Editing a nanobody against a nitroreductase domain-containing protein

The target is a nitroreductase domain-containing protein: MKNPKPKNSNDEFHPFKYPFSTKTKLNRDFKAREGDFLDVLLTRRSSQKLGYIALEGIAELLYFTNKIHSISIDDSRFLISKRTVPSAGGRHPVDILVSMPSESARFLQYYNPIDHSLSELSISKDKQKSFFMEVNENLPIADCCLIWFSIQTKKTQSKYENAESLYWRDAGALIYCIQIVSTYLGFKSCPLGGLAIETFNSLFKTNNLISGGGILIGT

The starting binder is a nanobody, numbered sequentially along its chain: EVQLVESGGGLVQPGGSLRLSCAASGRTFDTDIMGWFRQAPGQEREFVALISSTGDIIDYSDSAKGRFTISRDNAKNTVYLQMNSLKPEDTGVYFCAALDFDANYAAYWGQGTQVTVSS

Structure prediction before any mutation:
Amino acid sequence: MKNPKPKNSNDEFHPFKYPFSTKTKLNRDFKAREGDFLDVLLTRRSSQKLGYIALEGIAELLYFTNKIHSISIDDSRFLISKRTVPSAGGRHPVDILVSMPSESARFLQYYNPIDHSLSELSISKDKQKSFFMEVNENLPIADCCLIWFSIQTKKTQSKYENAESLYWRDAGALIYCIQIVSTYLGFKSCPLGGLAIETFNSLFKTNNLISGGGILIGT
Amino acid sequence: EVQLVESGGGLVQPGGSLRLSCAASGRTFDTDIMGWFRQAPGQEREFVALISSTGDIIDYSDSAKGRFTISRDNAKNTVYLQMNSLKPEDTGVYFCAALDFDANYAAYWGQGTQVTVSS
């Protein structure tokens, strides 16, 4: 793995477009809670005992972990942003997919931090089932929220040569931010070690995405 | 699919004001970041201003800050650019754009409206 290096001129960027369907707007009316930052930092733990979590709790978690403070645009028309979690060059290649606990078949939703919404994905139910089965073999997900990372590597590669370490470091920062904010909100979490590469790759039929792994959130 | 139509351009004296409008149609207007860009003859198209779908994120180019104000009315599917204290260097064709945030790219463009600032 070579050192990342900014390109002299950014590549023209052509993103992957997710096949969206039903959109759900999430509550945005959250206040900062009182808390001792050092207590949260020093008590953060991974837990495999995860109970039910409602959508409202996930909405609060996503709101704080993905808050966009500013947007700008570069000379290649790429939208750069400053968010709760830093990203190399402001590129933010790590997309967030969310699956809530369900009495019926689970499904994936794309999280949009701009309007604080979840959009259901129009992708194969059978392939989603296979993906969830692979994840569930690592740790039961029945009552948990699953957050999965979908990395658009070209967002970082458009600016940087040898970009691989940058987008993995971005994924790591996001995982940690989610876990620390989960602790602050009184939730439990467990990062997952597996990438579910084959089943994840079957979801979208593209070479533009790689699986970034995931994290379970529960009570 | 989004269609964008700009209006409100014209000839104005230095120090004057204009208000540009961009009427949008399509399924994604209330979810898109909307932006204004401009292009002087022989120049590249340059960023002027953007506004998020909720209106809570707004950014301007250095040349627009303090003089221009972007706003949107989602009920009317319309984005505005209020341009005050206009200078001759503001002359150009002003384009409205719908910016696809999850794609990090300007997906749709209007045809543009001419703004000319001269005495």
């Amino acid at each position: 793995m070579k050192n990342p290096k900014p390109k002299n001129s950014n590549d023209e960027f052509h993103p992957f477009k997710y096949p969206f369907s039903t959109k759900t707007k999430l509550n945005r009316d959250f206040k900062a809670r009182e808390g001792d930052f050092l207590d949260v930092l020093l008590t953060r733990r991974s837990s495999q005992k995860l109970g039910y979590i409602a959508l409202e709790g996930i909405a609060e978690l996503l709101y704080f972990t993905n808050k966009i403070h500013s947007i700008s645009i570069d000379d290649s028309r790429f939208l750069i942003s400053k968010r709760t979690v830093p990203s190399a060059g402001g590129r933010h290649p790590v997309d967030i997919l969310v699956s809530m606990p369900s009495e019926s078949a689970r499904f994936l939703q794309y999280y949009n931090p701009i309007d604080h919404s979840l959009s259901e994905l129009s992708i194969s139910k059978d392939k989603q089932k296979s993906f969830f089965m692979e994840v569930n073999e690592n740790l039961p997900i029945a009552d948990c929220c699953l957050i999965w990372f979908s990395i658009q590597t070209k967002k970082t590669q458009s600016k940087y040569e040898n970009a691989e370490s940058l987008y993995w470091r971005d994924a790591g920062a996001l995982i940690y931010c989610i876990q620390i904010v989960s602790t602050y909100l009184g939730f439990k979490s467990c990062p997952l070690g597996g990438l579910a590469i084959e089943t994840f790759n079957s979801l979208f039929k593209t070479n533009n995405l790689i699986s970034g792994g995931g994290i379970l959130i529960g009570t | 699919e989004v269609q964008l139509v700009e209006s409100g351009g014209g000839l104005v004296q230095p120090g004057g004001s204009l208000r540009l409008s961009c009427a949008a149609s399509g399924r994604t207007f209330d979810t898109d970041i909307m932006g204004w860009f401009r292009q002087a003859p022989g120049q590249e198209r340059e960023f002027v201003a953007l506004i998020s779908s909720t209106g809570d994120i707004i950014d301007y180019s250095d040349s627009a800050k303090g003089r221009f104000t972007i706003s949107r009315d989602n009920a009317k599917n319309t984005v505005y650019l209020q341009m005050n204290s206009l200078k001759p260097e503001d002359t150009g064709v002003y384009f409205c754009a719908a910016l696809d945030f999850d794609a990090n790219y300007a997906a749709y463009w209007g045809q543009g409206t001419q703004v000319t600032v001269s005495s």

Every structure and binding effect here is a computer prediction; nothing has been measured.

We begin with Asp102Ser in the binder's CDR3 loop, where the aspartate lies against the target's Phe20 and Tyr110. Introducing this edit leaves predicted affinity about the same, so the starting design remains the running best. Serine keeps both neighbours, and its backbone hydrogen-bonds to target Gln152 and Lys155. However, binder Asp100 loses its salt bridge to target Lys17, so gains and losses may cancel.

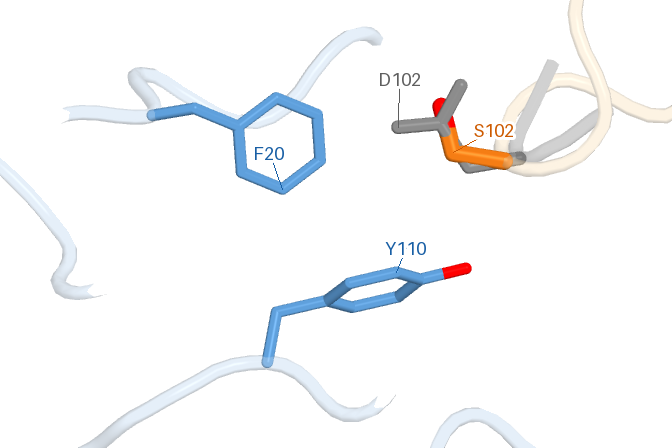
Asp102Ser beside target Phe20 and Tyr110, with the old side chain gray, the new one orange and target residues blue. Each close-up shows one of several predicted models, with close polar atoms joined by dashes; the discussion ignores those that don't recur across predictions.

Next comes Ile57Leu + Asp102Pro. Ile57, in CDR2, touches target Ile68, Ser70 and Ile71, while Asp102 faces the same two rings. Predicted affinity improves greatly, and this becomes the running best. Leucine keeps both target isoleucines, and proline adds target Tyr18 and a backbone hydrogen bond to Lys155. A rigid, nonpolar residue plausibly suits that aromatic patch, though we cannot divide the credit between the edits.

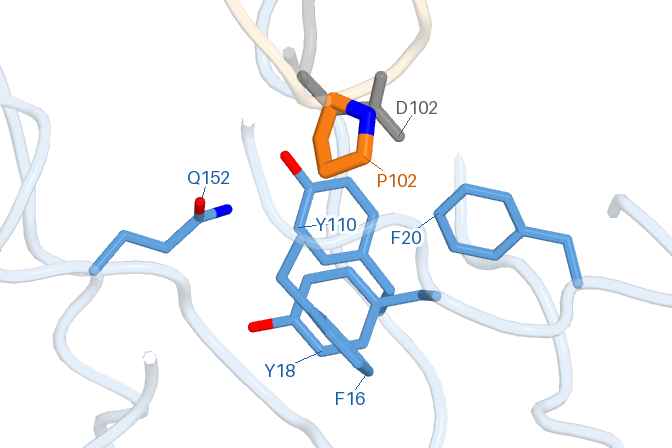
Asp102Pro among target Tyr18, Phe20 and Tyr110.

Now consider Leu50Trp + Asp56Trp in CDR2. Leu50 rests on target Ile73, and Asp56 forms a salt bridge with target Arg28. The pair is predicted to be very detrimental to binding. Trp50 reaches target Ile71 and Ile114, and Trp56 still contacts Arg28, but the salt bridge is gone. The binder shifts, and its Asp32 loses target Asn112 and Ile114. The added bulk may not fit the earlier arrangement.

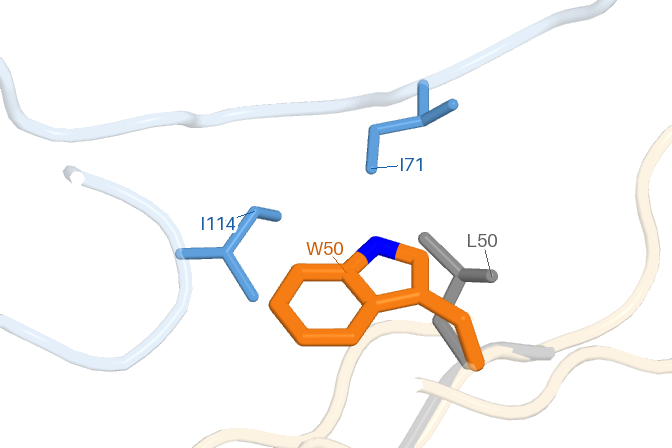
Leu50Trp near target Ile71 and Ile114, with the old binder laid onto the new pose.

Back in CDR3, Phe101Ile replaces a ring that leans on target Asn112. Modelled binding falls far below the running best. Isoleucine only grazes target Tyr110 and Asn112, which suggests that this shorter, branched side chain cannot fill the ring's space.

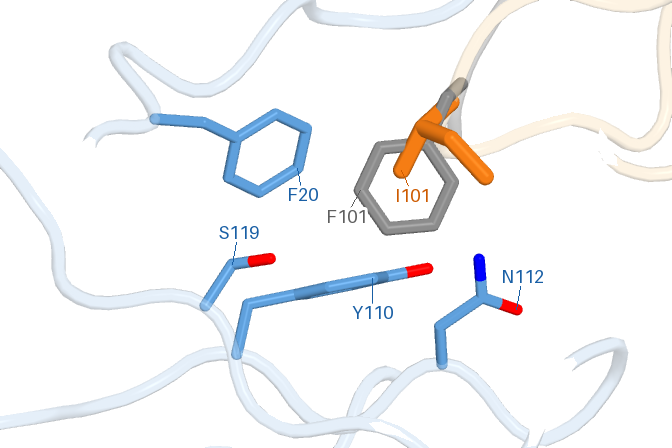
Phe101Ile near target Tyr110 and Asn112.

In CDR1, Ile33Ser changes a residue that sits against target Leu79 and Ile114. Introducing it lowers predicted affinity sharply. Serine makes only faint contact with target Ile114 and Asp115, the binder moves, and its Asp32 again loses the hydrogen bond to target Asn112. A small polar group is probably poor cover for this hydrophobic surface.

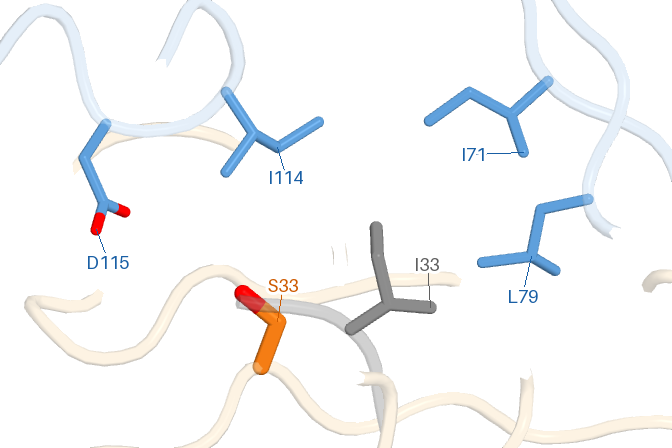
Ile33Ser with target Leu79, Ile114 and Asp115.

Tyr105Trp enlarges a CDR3 ring that lies on target Arg77. Predicted affinity is maintained, and we keep the tyrosine. Tryptophan merely brushes target Glu12, Phe13 and Arg77, so its extra surface seems to go unused.

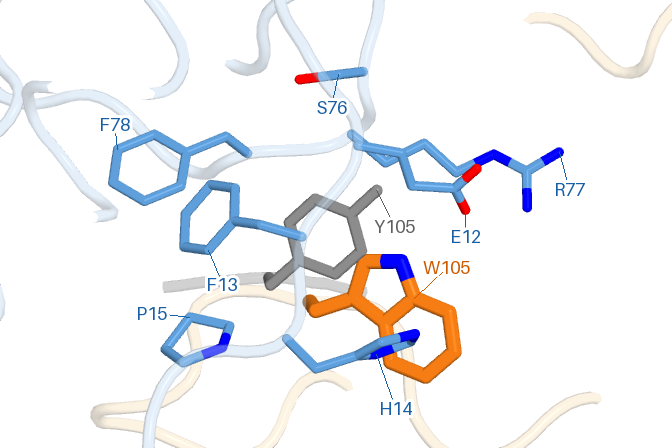
Tyr105Trp near target Glu12, Phe13 and Arg77.

Leu50Gln puts an amide where the binder's leucine meets target Ile73. This edit is predicted to harm binding severely. Glutamine contacts target Ile71 instead, as does binder Asp59. The likely cost is taking a polar group out of water and placing it among side chains that cannot hydrogen-bond to it.

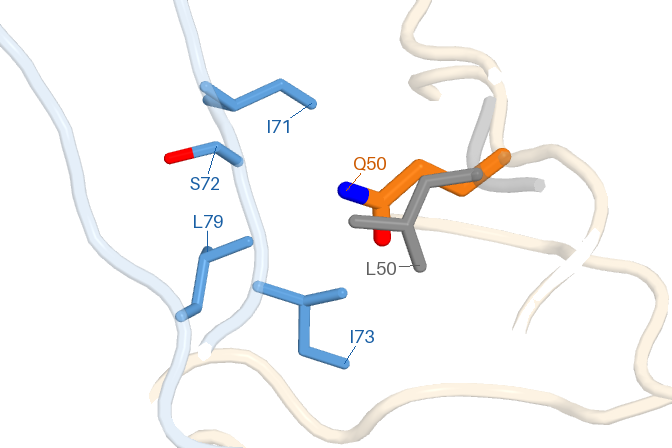
Leu50Gln beside target Ile71, Ser72 and Ile73.

The next variant is Ile33Val + Pro102Val. Ile33 touches target Leu79 and Ile114, while Pro102 meets target Tyr18, Phe20 and Tyr110 and bonds through its backbone to Lys155. Computed binding is level with the running best, so neither edit is kept. Val33 lies on target Ile71 and Leu79, and Val102 reproduces the proline's contacts. Proline's ring therefore seems dispensable, at least in this pairing.

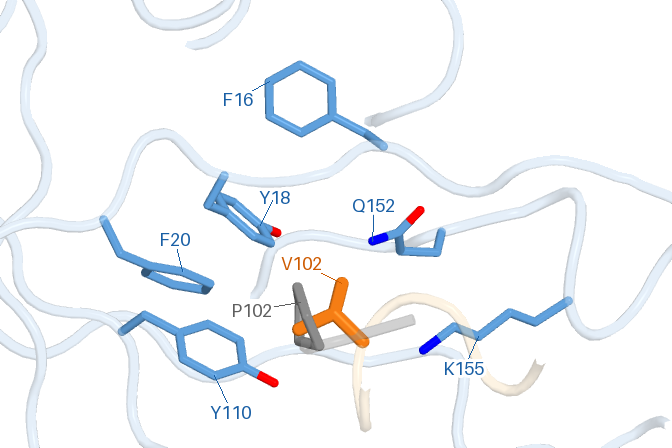
Pro102Val with target Tyr18, Phe20, Tyr110 and Lys155.

Now take Ile33Val + Asp100Arg. Ile33 still touches target Leu79 and Ile114, and Asp100, in CDR3, scarcely reaches target Lys17. Introducing the pair raises predicted affinity, and both edits join the running best. Val33 again contacts Ile71 and Leu79, while arginine lies on target Phe20 despite the nearby positive charge of Lys23. The binder's framework residues Phe37 and Arg45 also engage target Arg77. Arginine's long side chain may supply useful packing, but neither edit is tested alone.

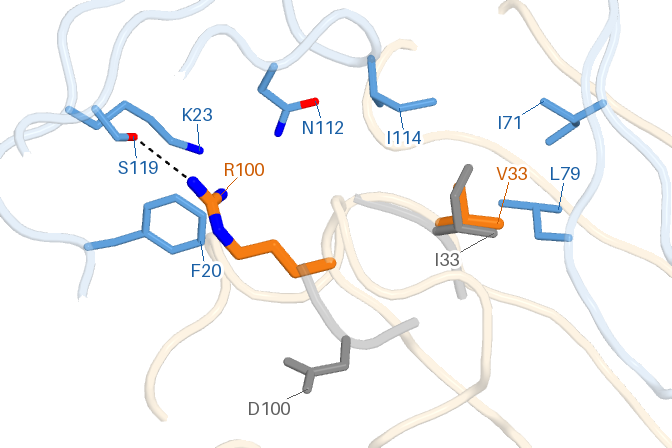
Ile33Val + Asp100Arg with target Phe20, Lys23, Ile71 and Leu79.

Leu50Phe + Phe101Arg changes two hydrophobic contacts: Leu50 with target Ile71 and Ile73, and Phe101, now with target Leu79, Pro113 and Ile114. Predicted affinity worsens greatly. The binder cannot be placed reliably, so there are no new contacts to interpret. Crowding at 50 and a charge in nonpolar surroundings at 101 are both possible causes.

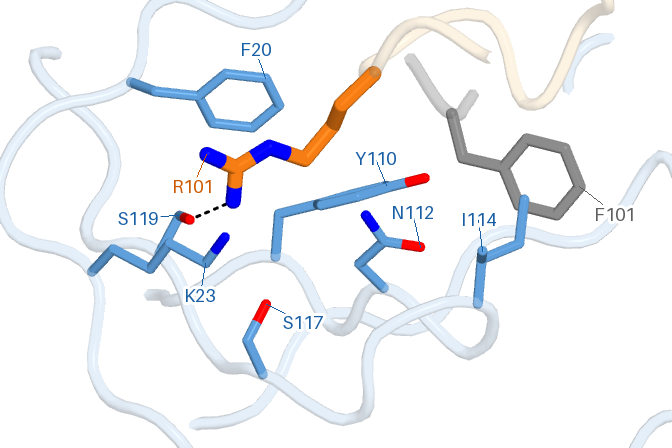
Phe101Arg with target Tyr110, Asn112 and Ile114.

Phe101Ile returns on the current running best, where the ring covers target Leu79, Pro113 and Ile114. It is predicted to be detrimental to binding. Isoleucine keeps Leu79 and Ile114 but misses Pro113, and binder Leu99 also loses contact with Leu79. Being hydrophobic is apparently not enough here; reach and shape seem to matter too.

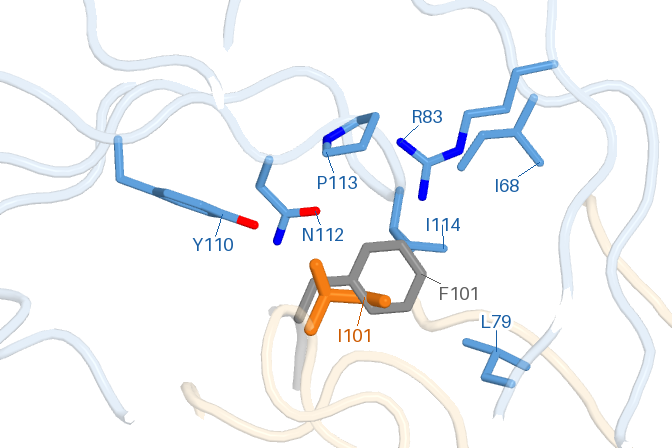
Phe101Ile among target Leu79, Pro113 and Ile114.

Phe101Leu + Asn104Tyr changes that same ring along with a CDR3 asparagine. Asn104 nestles against target Phe78 and Lys155, hydrogen-bonding to Lys155 and to the backbone of Leu79. Modelled binding drops far below the running best. Leu101 misses target Pro113, and Tyr104 lies on target Arg77 with none of the asparagine's hydrogen bonds. Either loss could contribute, and tyrosine may be too large for the asparagine's niche.

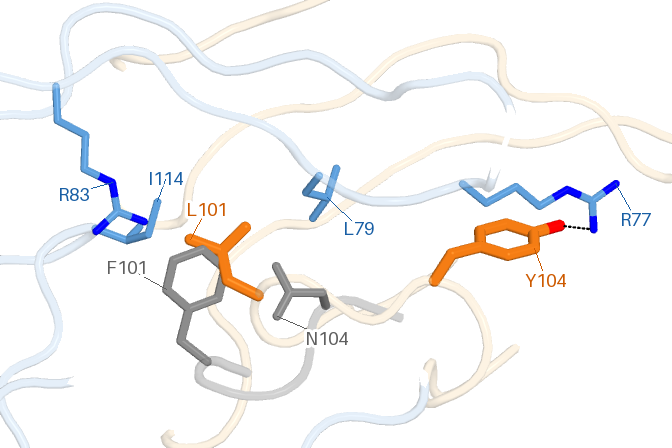
Phe101Leu + Asn104Tyr near target Arg77, Leu79 and Ile114, with the old binder laid onto the new pose.

Tyr105Asp replaces a binder ring that now touches target Phe13, Pro15, Arg77 and Phe78. Introducing it lowers predicted affinity. Aspartate only skims Pro15, and the binder's framework loses its contacts with Arg77. You might expect an acid to pair with that arginine, but no salt bridge appears, and the site seems to prefer a broad ring.

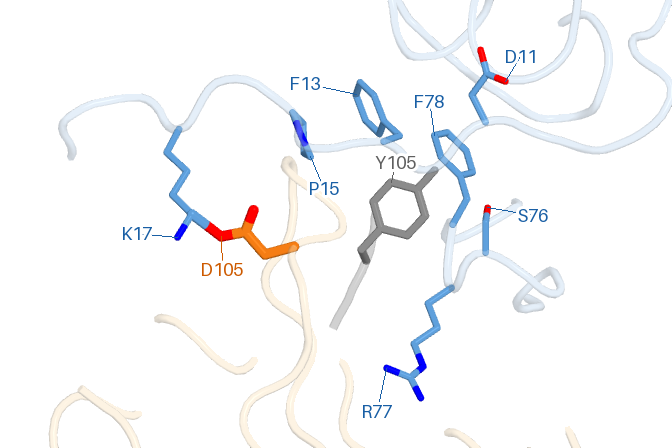
Tyr105Asp with target Phe13, Pro15, Arg77 and Phe78.

Ala107Gln lengthens a CDR3 residue that has no consistent contact with the target. Predicted affinity improves, and the edit enters the running best. Glutamine only just reaches target Lys17. Elsewhere, binder Phe101 gains target Ile68 and binder Tyr105 gains target Glu12, while binder Pro102 loses target Tyr110. The loop may settle differently, but the glutamine's own contacts do not explain the gain.

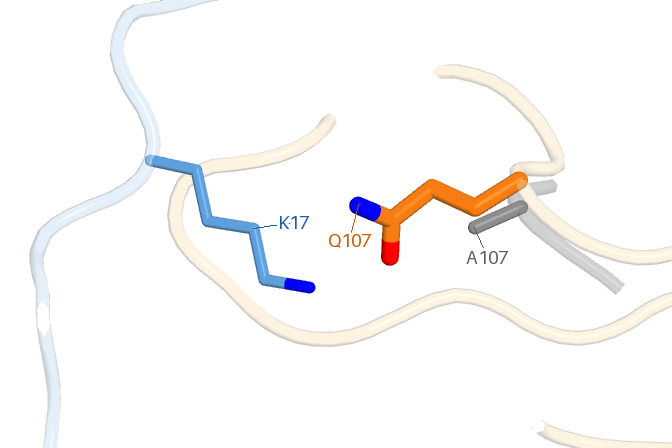
Ala107Gln near target Lys17.

We revisit Tyr105Trp, with the tyrosine now against target Glu12, Phe13, Arg77 and Phe78. The edit is predicted to be neutral for binding, and tyrosine stays. Tryptophan keeps those partners, adds target Asp11 and Ser158, and hydrogen-bonds to the backbone of Ser76. Those gains may be offset, since binder Leu50 loses target Ser72 and binder Phe101 loses target Ile68.

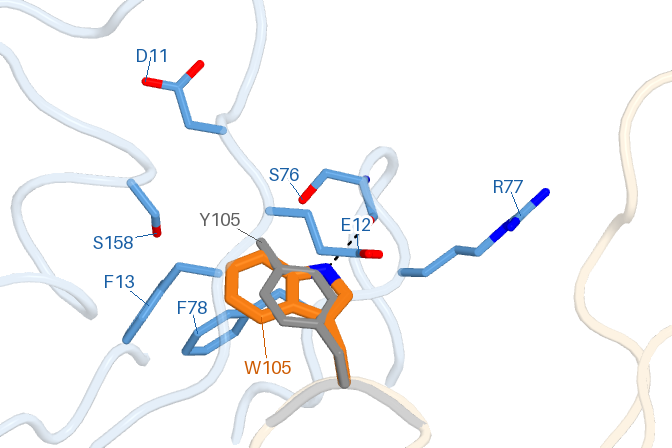
Tyr105Trp with target Asp11, Phe13, Ser76, Phe78 and Ser158.

In Arg100Asp + Phe101Ile, the outgoing arginine touches target Phe20, and the phenylalanine spans target Ile68, Leu79, Pro113 and Ile114. Computed binding is down steeply from the running best. Asp100 forms a salt bridge with target Lys17, but Ile101 keeps only Ile114, and binder Asp30 loses its salt bridge to target Lys23. Lost packing probably outweighs the new charge pair, though the aspartate's own effect is unclear.

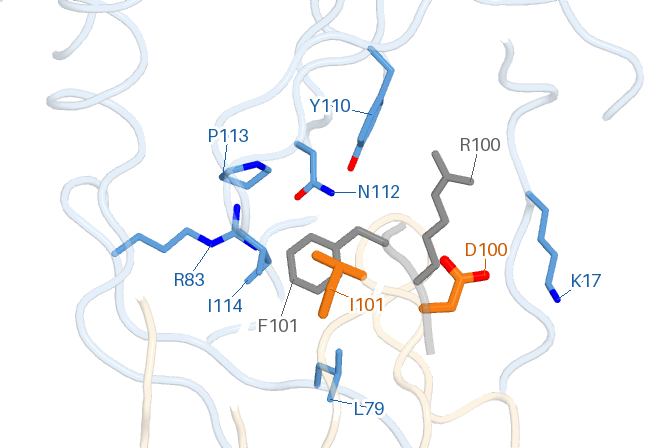
Arg100Asp + Phe101Ile with target Lys17, Leu79, Pro113 and Ile114.

Phe101Ile + Asn104Leu alters the same ring and the asparagine that meets target Phe78, Leu79 and Lys155. Introducing both lowers predicted affinity greatly. Ile101 retains only target Leu79 and Ile114. Leu104 stays in the niche and keeps the backbone pairing with Leu79, but its side chain cannot make the asparagine's hydrogen bonds. That may add to the cost, although Phe101Ile is already unfavorable alone.

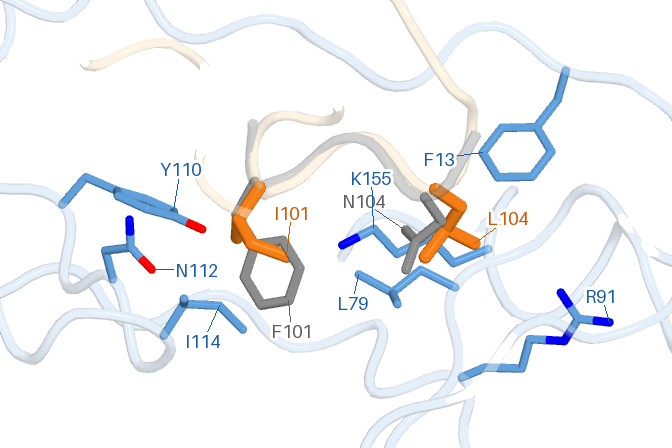
Phe101Ile + Asn104Leu near target Leu79, Ile114 and Lys155.

Arg100Pro exchanges the binder side chain lying on target Phe20 for a compact ring. Predicted affinity worsens. Proline finds no lasting partner, binder Asp30 loses its salt bridge to target Lys23, and binder Asp32 loses its hydrogen bond to target Asn112. Shorter reach and a constrained backbone could both be responsible.

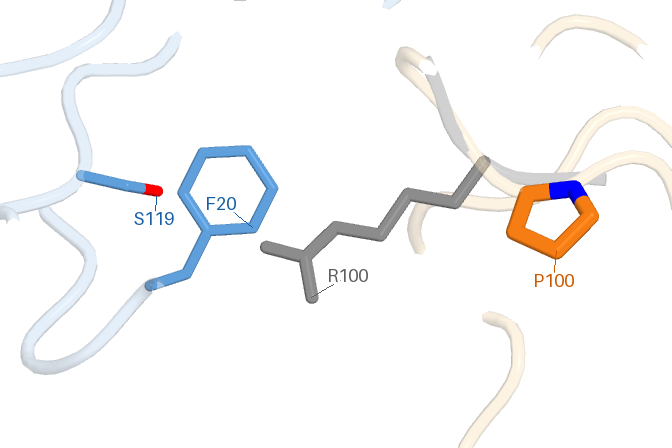
Arg100Pro beside target Phe20 and Ser119.

The best design overall carries Ile33Val + Ile57Leu + Asp100Arg + Asp102Pro + Ala107Gln. It is predicted to bind far better than the starting nanobody, and its interface is modelled with confidence.

Here is its sequence: EVQLVESGGGLVQPGGSLRLSCAASGRTFDTDVMGWFRQAPGQEREFVALISSTGDLIDYSDSAKGRFTISRDNAKNTVYLQMNSLKPEDTGVYFCAALRFPANYAQYWGQGTQVTVSS

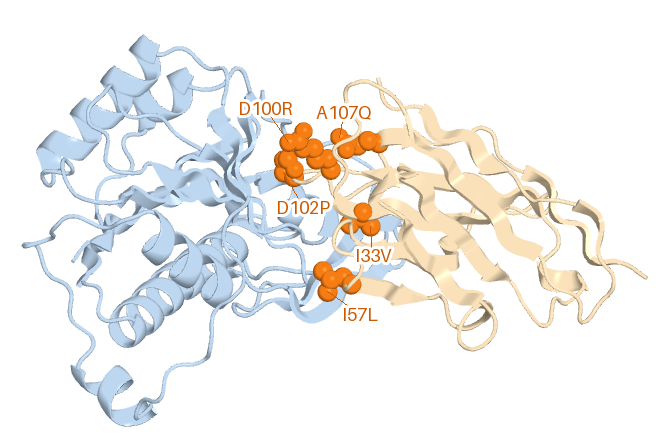
The whole final complex, with the target pale blue, the binder pale orange and side chains that differ from the start as orange spheres.

So what does this target want from a binder? The predictions favor closely fitted nonpolar contacts, with CDR3 carrying much of the interface. They favor phenylalanine at binder position 101, over target Ile68, Leu79, Pro113 and Ile114, and a compact proline or valine at 102, against target Tyr18 and Phe20. Position 105 prefers an aromatic ring, with tryptophan offering no advantage over tyrosine. Asparagine at 104 supplies hydrogen bonds to target Leu79 and Lys155 and looks worth keeping, although it is never changed alone.

In CDR1 and CDR2, the predictions favor modest aliphatic side chains along the target's Ile68, Ile71 and Ile73: valine or isoleucine at binder position 33, and leucine at 50. The binder's Leu57 and Arg100 each arrive as half of a favorable pair, while Gln107 helps on its own for reasons that remain unclear.

The predictions argue against polar replacements at binder positions 33 and 50, against giving up the rings at 101 and 105, and against proline at 100. Large aromatics at 50 also look risky, though that evidence comes only from paired edits.